Engineer: The target is a THAP-type domain-containing protein from Aculeata: MTRYCYVCHVEQSVQNSHFIFHRIPSNPDRRKKWLEVLKKEKFNGVVCSQHFKPEDYRKLCDKQLLKPEAIPSLNIQ

The starting antibody Fv, numbered sequentially along each chain, is: VH: EVQLVQSGAEVKKPGSSVKVSCKASGYTSKKIFMHWVRQAPGQGLEWIGEILTDNGDTKYNQKFKDRATLTVDKSTSTAYMELSSLRSEDTAVYYCARSEPGSDGPGLDVWGQGTLVTVSS VL: DIQMTQSPSSVSASVGDRVTITCKASQSIFNLLAWYQQKPGKSPKLLIYKTNNLQSGVPSRFSDSGSGTDFTLTISSLQPEDFATYFCQQNGSLLWTFGGGTKVEIK

Backbone model:
Amino acid sequence: MTRYCYVCHVEQSVQNSHFIFHRIPSNPDRRKKWLEVLKKEKFNGVVCSQHFKPEDYRKLCDKQLLKPEAIPSLNIQ
Amino acid sequence: EVQLVQSGAEVKKPGSSVKVSCKASGYTSKKIFMHWVRQAPGQGLEWIGEILTDNGDTKYNQKFKDRATLTVDKSTSTAYMELSSLRSEDTAVYYCARSEPGSDGPGLDVWGQGTLVTVSS
Amino acid sequence: DIQMTQSPSSVSASVGDRVTITCKASQSIFNLLAWYQQKPGKSPKLLIYKTNNLQSGVPSRFSDSGSGTDFTLTISSLQPEDFATYFCQQNGSLLWTFGGGTKVEIK
């Protein structure tokens, strides 16, 4: 199944490989924070990198990994 | 060719509810977003919310979240928008419009003909 | 919510004129902006989506530009069928919002 960003509907595809798509965390405390900003009681989808600040990413990794405390914040309102 | 056909105009009293239907016909994807947008007389467009036809997942403009309910009936390819606690400022033409997930982005490429809802005492 | 400020609110123009409409987002929406045309008594019609993506069947005299917060729609040579109201719309945030509209009238 094709996935898309819940916030902006950008598709997770080869054409959009410049974006990183993050699943909602499985950790209950982190998950709760994402649900609050997304205004959902349940959610099992992805949010693309456009909705995270640059400082939400770990700087020591070749891969674009979110910090544990990162929450979608850009263009969420 | 995809078409969205909406239910007819309605006249309602303040405090009541209205339920507008939007039936899709022609070739359509199994998985689309159905959006609802309203336009008060002489005014601009206001997004009410969307529903994903596959699983019924909804997203609402917070202004409407306590009064609007979006549903779909997959067996009839019909989406519904119900708006409760109607006020005179809810008088508007209500449109359904679709978008498809994809690399082309989520333009609202097919619109229903609109349903005029008039709320008057 | 991301507020979309559209200007001008109206413009009087003649057939053959170049018409430019601007739309400003209160926060960056990247390139996630669409333009719609609406004629009196009719439903809106999609012209352009995700900036620079012309919808099928829309004449090439319609184009747009911009990214971030500042966007423009251009009609390079206005035709009689282009007299309408134009709306921008952002889908770069959780809640979608439209600009206030620009009415293009015949002079």

Analyst: Every structure and every shift in binding discussed here is a prediction, not a measurement.

Engineer: What happens with VH F33->Y and VL F30->D together?

Analyst: The mutant scores below the starting design. Originally, VH F33 rests against target Y4 and H9, and VL F30 against target Q50. The mutant has no reliable placement, so its contacts are unknown and neither change can be singled out.

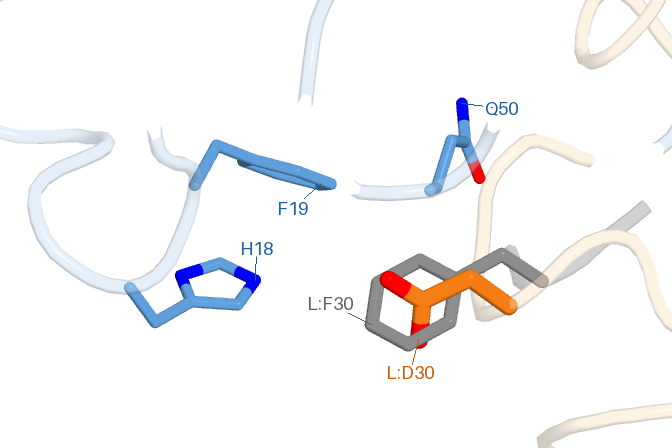
VL F30->D near target H18, F19 and Q50, with the old side chain gray, the new one orange and target residues blue. The close-ups each come from a single predicted structure, whose polar contacts are dashed; the description keeps to bonds found in a majority of the models.

Engineer: How about VH S103->D with VL L94->F?

Analyst: That is a predicted loss. VH S103 only grazes target E11, but VL L94, in CDR-L3, nestles among target Y6, V7, L38, K39 and I76, with a backbone hydrogen bond to N75. Phenylalanine may fit that largely hydrophobic patch poorly, though the mutant's pose is uncertain and the aspartate could contribute.

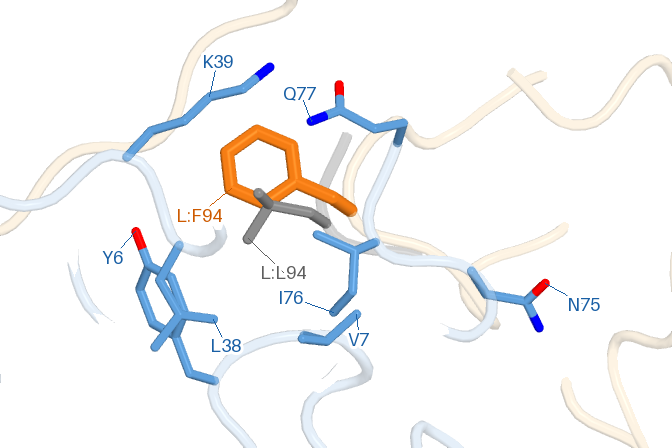
VL L94->F among target Y6, V7, L38, K39, N75 and I76.

Engineer: And VH P101->L with VH D104->K?

Analyst: This pair comes out ahead in the prediction and becomes the incumbent. In CDR-H3, proline contacts target Y4, while leucine reaches T2 as well. Neither residue at VH 104 holds a steady contact, and VL N91 loses its hydrogen bond to the backbone of target C8. Leucine's longer reach may help, but its effect cannot be separated from the charge reversal.

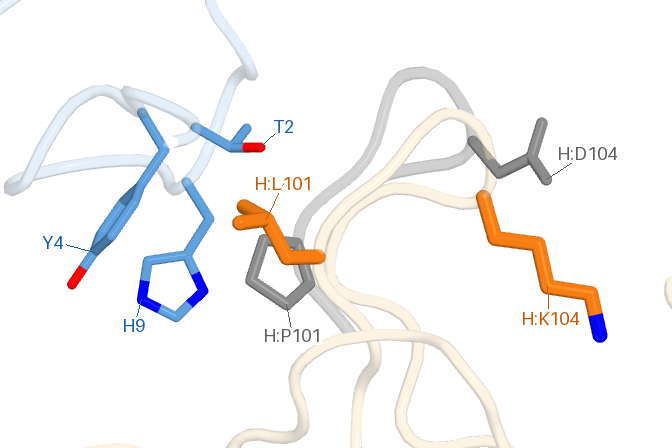
VH P101->L and D104->K, shown with target T2, Y4 and H9.

Engineer: What do VL G92->L and VL W96->F do?

Analyst: They make the design far less likely to bind, by the model. In the incumbent, the VL G92 backbone hydrogen-bonds to target N75, and VL W96 lies against target H9. The mutant cannot be placed with confidence, so crowding by leucine and poorer coverage by the smaller ring are only possibilities.

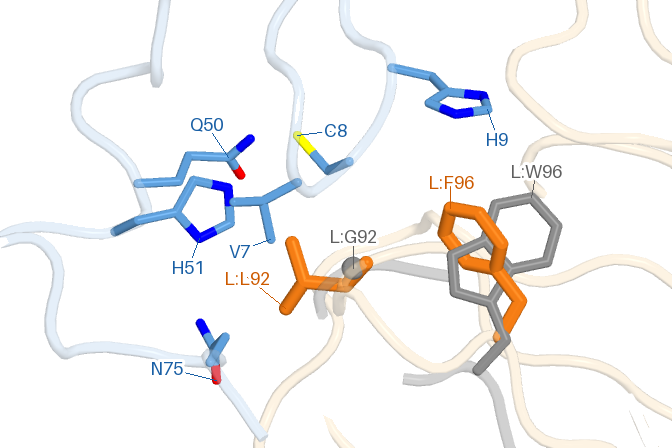
VL G92->L and W96->F near target C8, H9, H51 and N75.

Engineer: What about VL G92->V alone?

Analyst: It scores below the incumbent. Valine touches target N75, but glycine's backbone hydrogen bond to that residue is gone. A nonpolar contact seems a poor substitute beside a polar amide.

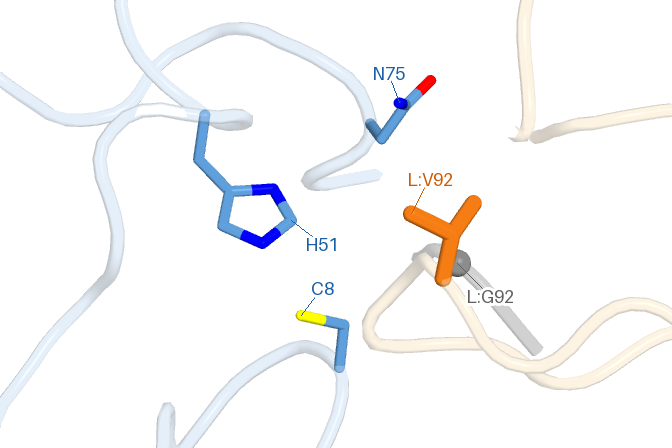
VL G92->V beside target C8, H51 and N75.

Engineer: And VL G92->S?

Analyst: A predicted gain, and it carries forward. Serine hydrogen-bonds to target N75 in place of glycine's backbone bond. VL F30 also gains contact with that asparagine, while VL L94 loses its backbone bond to it. Given the valine result, this spot appears to suit a small residue that can hydrogen-bond.

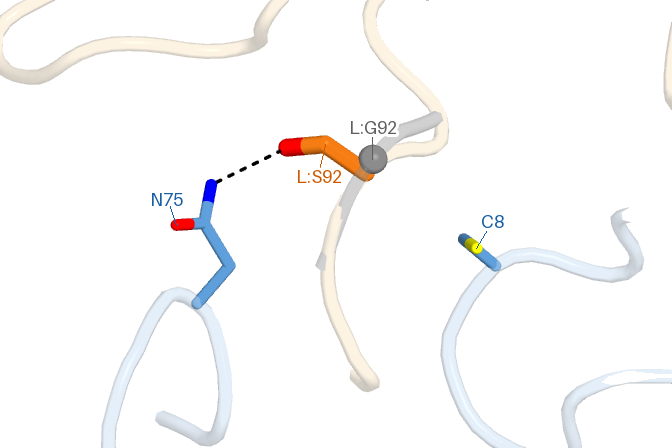
VL G92->S beside target C8 and N75.

Engineer: How does VH F33->Y fare with VL S92->L?

Analyst: It comes out far behind in the prediction, with no dependable pose. Leucine removes the serine that bonds to target N75, and tyrosine adds a hydroxyl to the ring that meets target Y4 and H9. Each change also appears in an earlier losing pair, but neither appears alone.

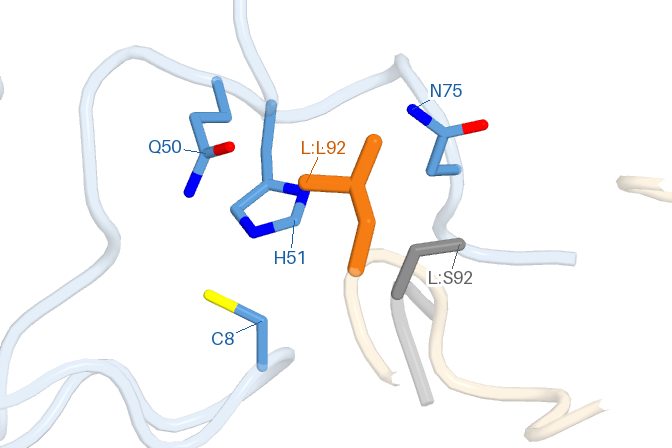
VL S92->L near target C8, Q50, H51 and N75.

Engineer: What does VL S28->D give?

Analyst: It scores about level, so the incumbent stays. This CDR-L1 position bonds to target N75 through its backbone with either residue, which probably explains why the side chain matters little.

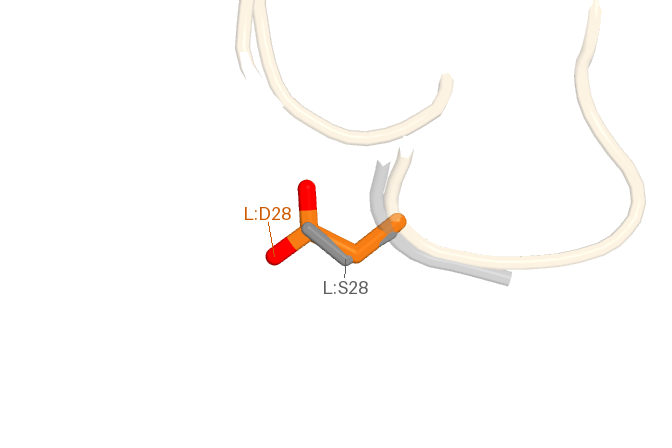
VL S28->D, with no target residue close enough to be drawn.

Engineer: How about VH D57->G with VH K59->H?

Analyst: By the model, that mutant is less likely to bind. Glycine gives up the CDR-H2 salt bridge to target K40. Histidine still touches and hydrogen-bonds to target Y6, but lacks lysine's bonds to the backbone of Y6 and V7. VH T58 also loses its bond to target K40, and VH Q62 and VL L94 part from target K39 and L38, respectively. Either change could be loosening this region.

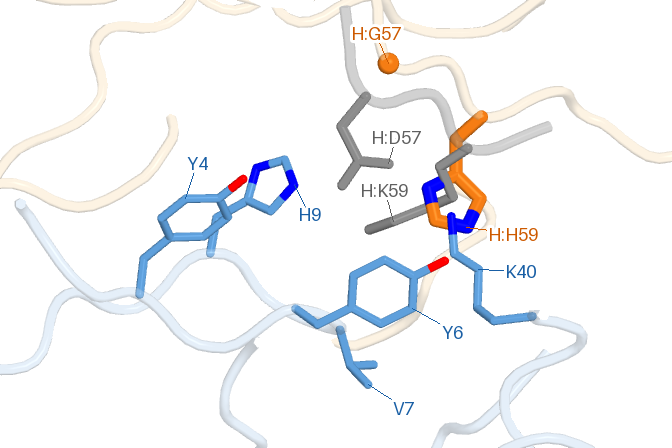
VH D57->G and K59->H near target Y6, V7 and K40.

Engineer: And VL Q27->Y?

Analyst: The prediction is essentially unchanged, and glutamine stays. It only brushes target N75 and Q77, whereas tyrosine settles against N75. That extra contact brings no evident benefit.

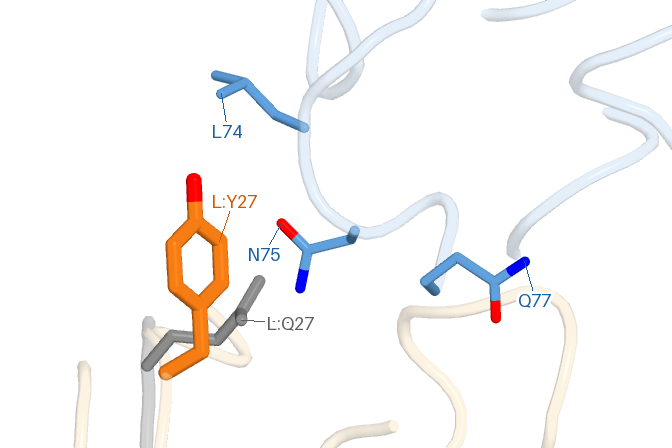
VL Q27->Y near target L74, N75 and Q77.

Engineer: What comes of VH F33->H with VH T58->Y?

Analyst: A predicted loss. Histidine keeps contact with target H9 but not Y4, and VH L101 loses target T2. VH Y58 retains the backbone bond to target K40 and adds one to Y6, while VL N91 regains its bond to target C8. The lost packing may outweigh these new bonds, though the changes are not tested separately.

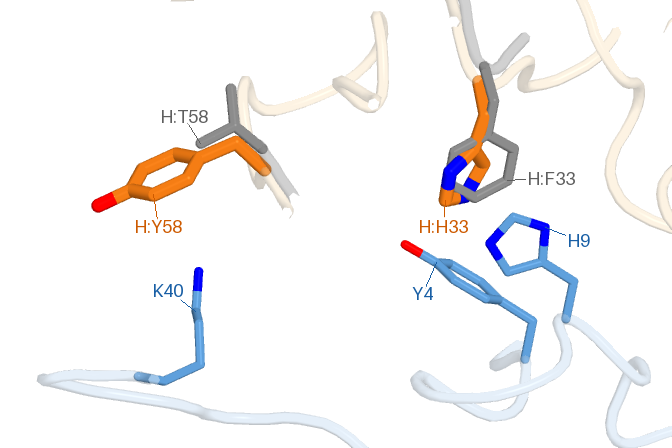
VH F33->H and T58->Y near target Y4, H9 and K40.

Engineer: What about VL L32->W with VL S93->V?

Analyst: The pair scores far below the incumbent, where VL L32 contacts target C8 and VL S93 contacts target N75. Tryptophan may be too bulky, or valine ill-suited to the amide, but without a trustworthy pose the cause stays open.

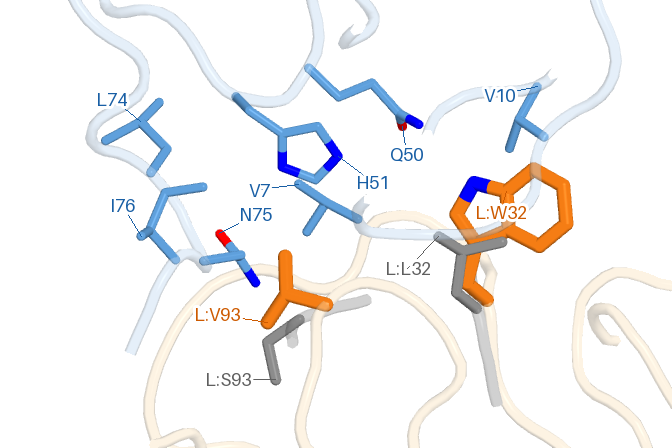
VL L32->W and S93->V, laid onto the earlier design's pose, near target V7, V10, Q50, H51 and N75.

Engineer: And VH P106->H?

Analyst: It is more likely to bind, by the model, and becomes the incumbent. Proline at this CDR-H3 position touches only target H9. Histidine keeps that contact, extends to target V10 and hydrogen-bonds to the backbone of target C8. The gain plausibly comes from a ring that offers both a packing surface and a hydrogen-bond donor, which proline lacks.

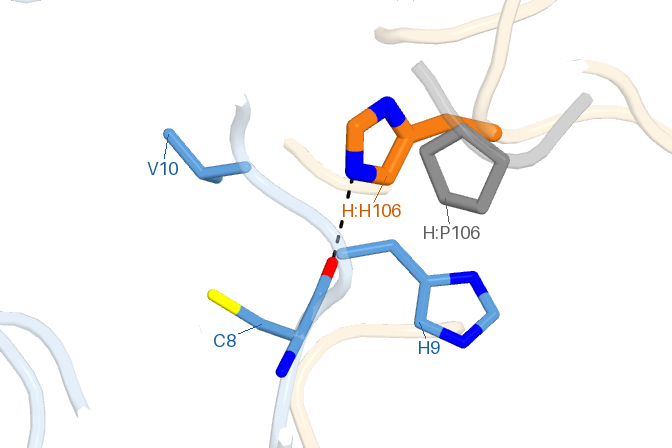
VH P106->H beside target C8, H9 and V10.

Engineer: What does VH K59->I do?

Analyst: It brings a large predicted loss. Isoleucine still lies against target Y6, but has no amine to bond to its backbone. VH T58 loses its bond to target K40, and VL F30 leaves target N75, although VL I2 and Q27 gain contacts there. As the histidine mutant also suggests, lysine's reach to the target backbone seems to matter beyond simple packing.

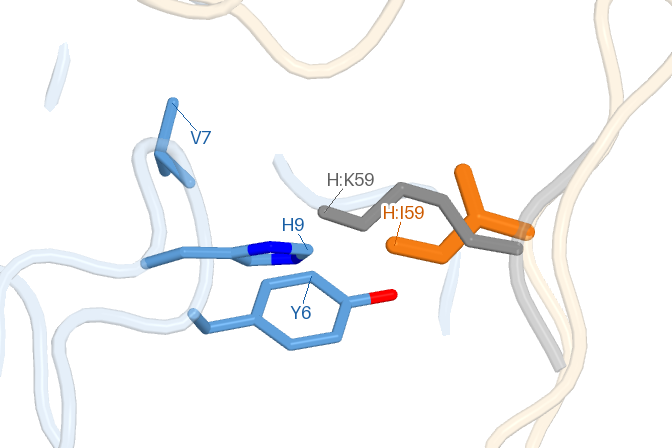
VH K59->I near target Y6, V7 and H9.

Engineer: How does VL S28->D fare on this incumbent?

Analyst: It comes out about even again and is not kept. The backbone bond to target N75 persists with either side chain.

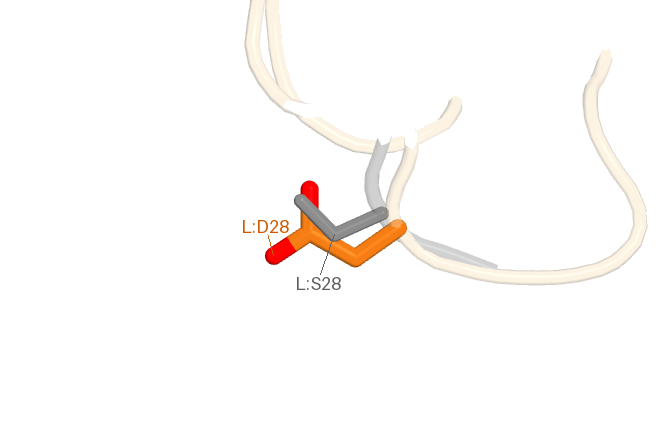
VL S28->D, with no target residue near enough to show.

Engineer: And VH F33->T with VH G102->H?

Analyst: That mutant falls far behind in the prediction. Threonine loses target Y4 and scarcely reaches H9. VH G102 skims target E11, while its replacement finds no steady partner. VH L101 picks up target H9, but VH H106 loses target V10. Removing the phenyl ring is a plausible cause, though histidine could also disturb the loop.

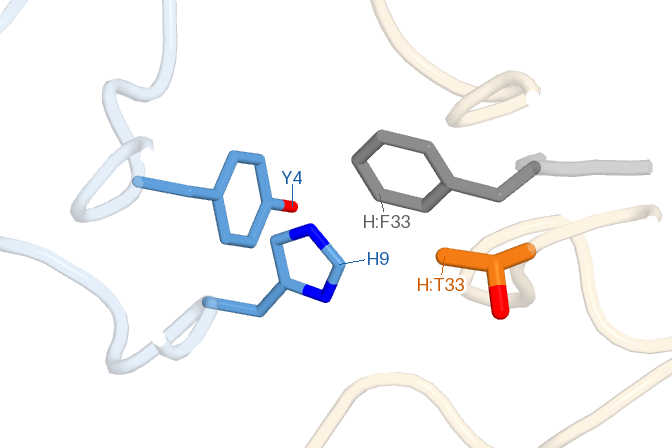
VH F33->T beside target Y4 and H9.

Engineer: What about VL I29->L?

Analyst: There is no clear predicted gain or loss, so isoleucine stays. These similar side chains each make only glancing contact with target N75.

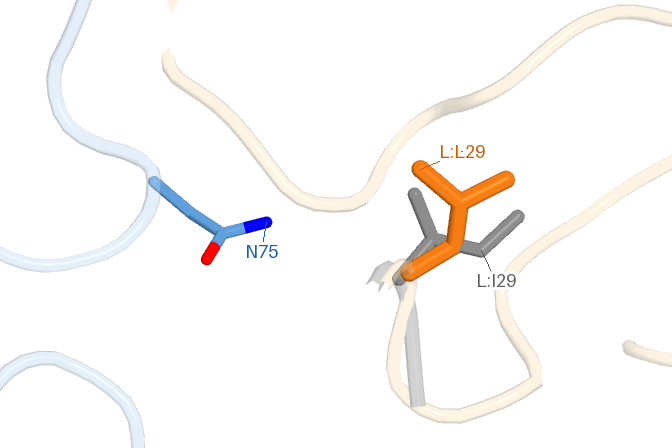
VL I29->L near target N75.

Engineer: And VL F30->H?

Analyst: It scores below the incumbent. Phenylalanine lies against target Q50 and N75. Histidine keeps Q50 and hydrogen-bonds to it, but loses N75, while VH K59 gains a bond to the backbone of target V7. A ring spanning both amides appears to be worth more than the added bonds.

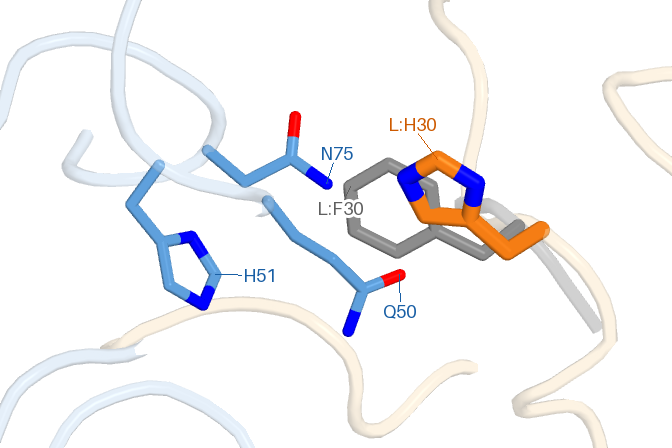
VL F30->H near target Q50, H51 and N75.

Engineer: Which design is best overall?

Analyst: The one carrying VH P101->L, D104->K and P106->H with VL G92->S. It scores far above the start, and its interface is predicted with confidence: VH: EVQLVQSGAEVKKPGSSVKVSCKASGYTSKKIFMHWVRQAPGQGLEWIGEILTDNGDTKYNQKFKDRATLTVDKSTSTAYMELSSLRSEDTAVYYCARSELGSKGHGLDVWGQGTLVTVSS VL: DIQMTQSPSSVSASVGDRVTITCKASQSIFNLLAWYQQKPGKSPKLLIYKTNNLQSGVPSRFSDSGSGTDFTLTISSLQPEDFATYFCQQNSSLLWTFGGGTKVEIK

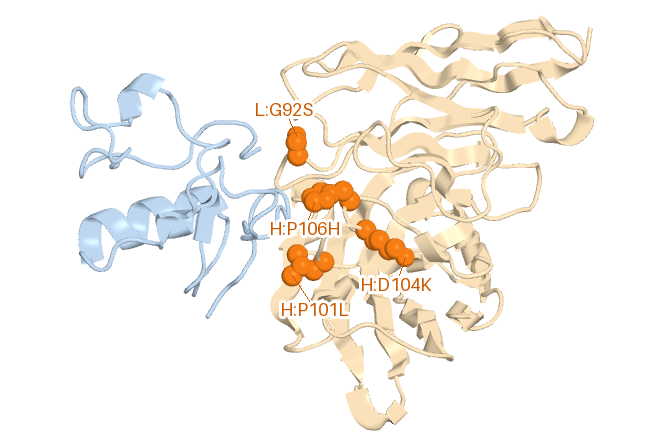
The whole final complex, with the target pale blue, the binder pale orange and side chains that differ from the start as orange spheres.

Engineer: So what does this target want from a binder?

Analyst: The predictions favor hydrophobic packing and well-placed hydrogen bonds along the target loop from Y4 to V10. VH F33 and L101 cover target Y4, VL L32 meets target C8, and VH E50 bonds to target H9. Donors that reach the loop's backbone are favored at VH K59 and H106, each supported by a single change. Nearby, acidic VH D57 pairs with target K40, and aliphatic VL L94 sits among target Y6, V7, L38 and I76. Around target N75, the model prefers a small polar serine at VL 92 and a phenyl ring at VL 30, while the changes tried at VL 27 to 29 make little difference.

The predictions argue against branched nonpolar residues at VH 59 or VL 92, and against histidine at VL 30. More tentatively, since the evidence comes from paired changes, they discourage replacing VH F33, VH D57 or VL W96, and enlarging VL L32 or L94.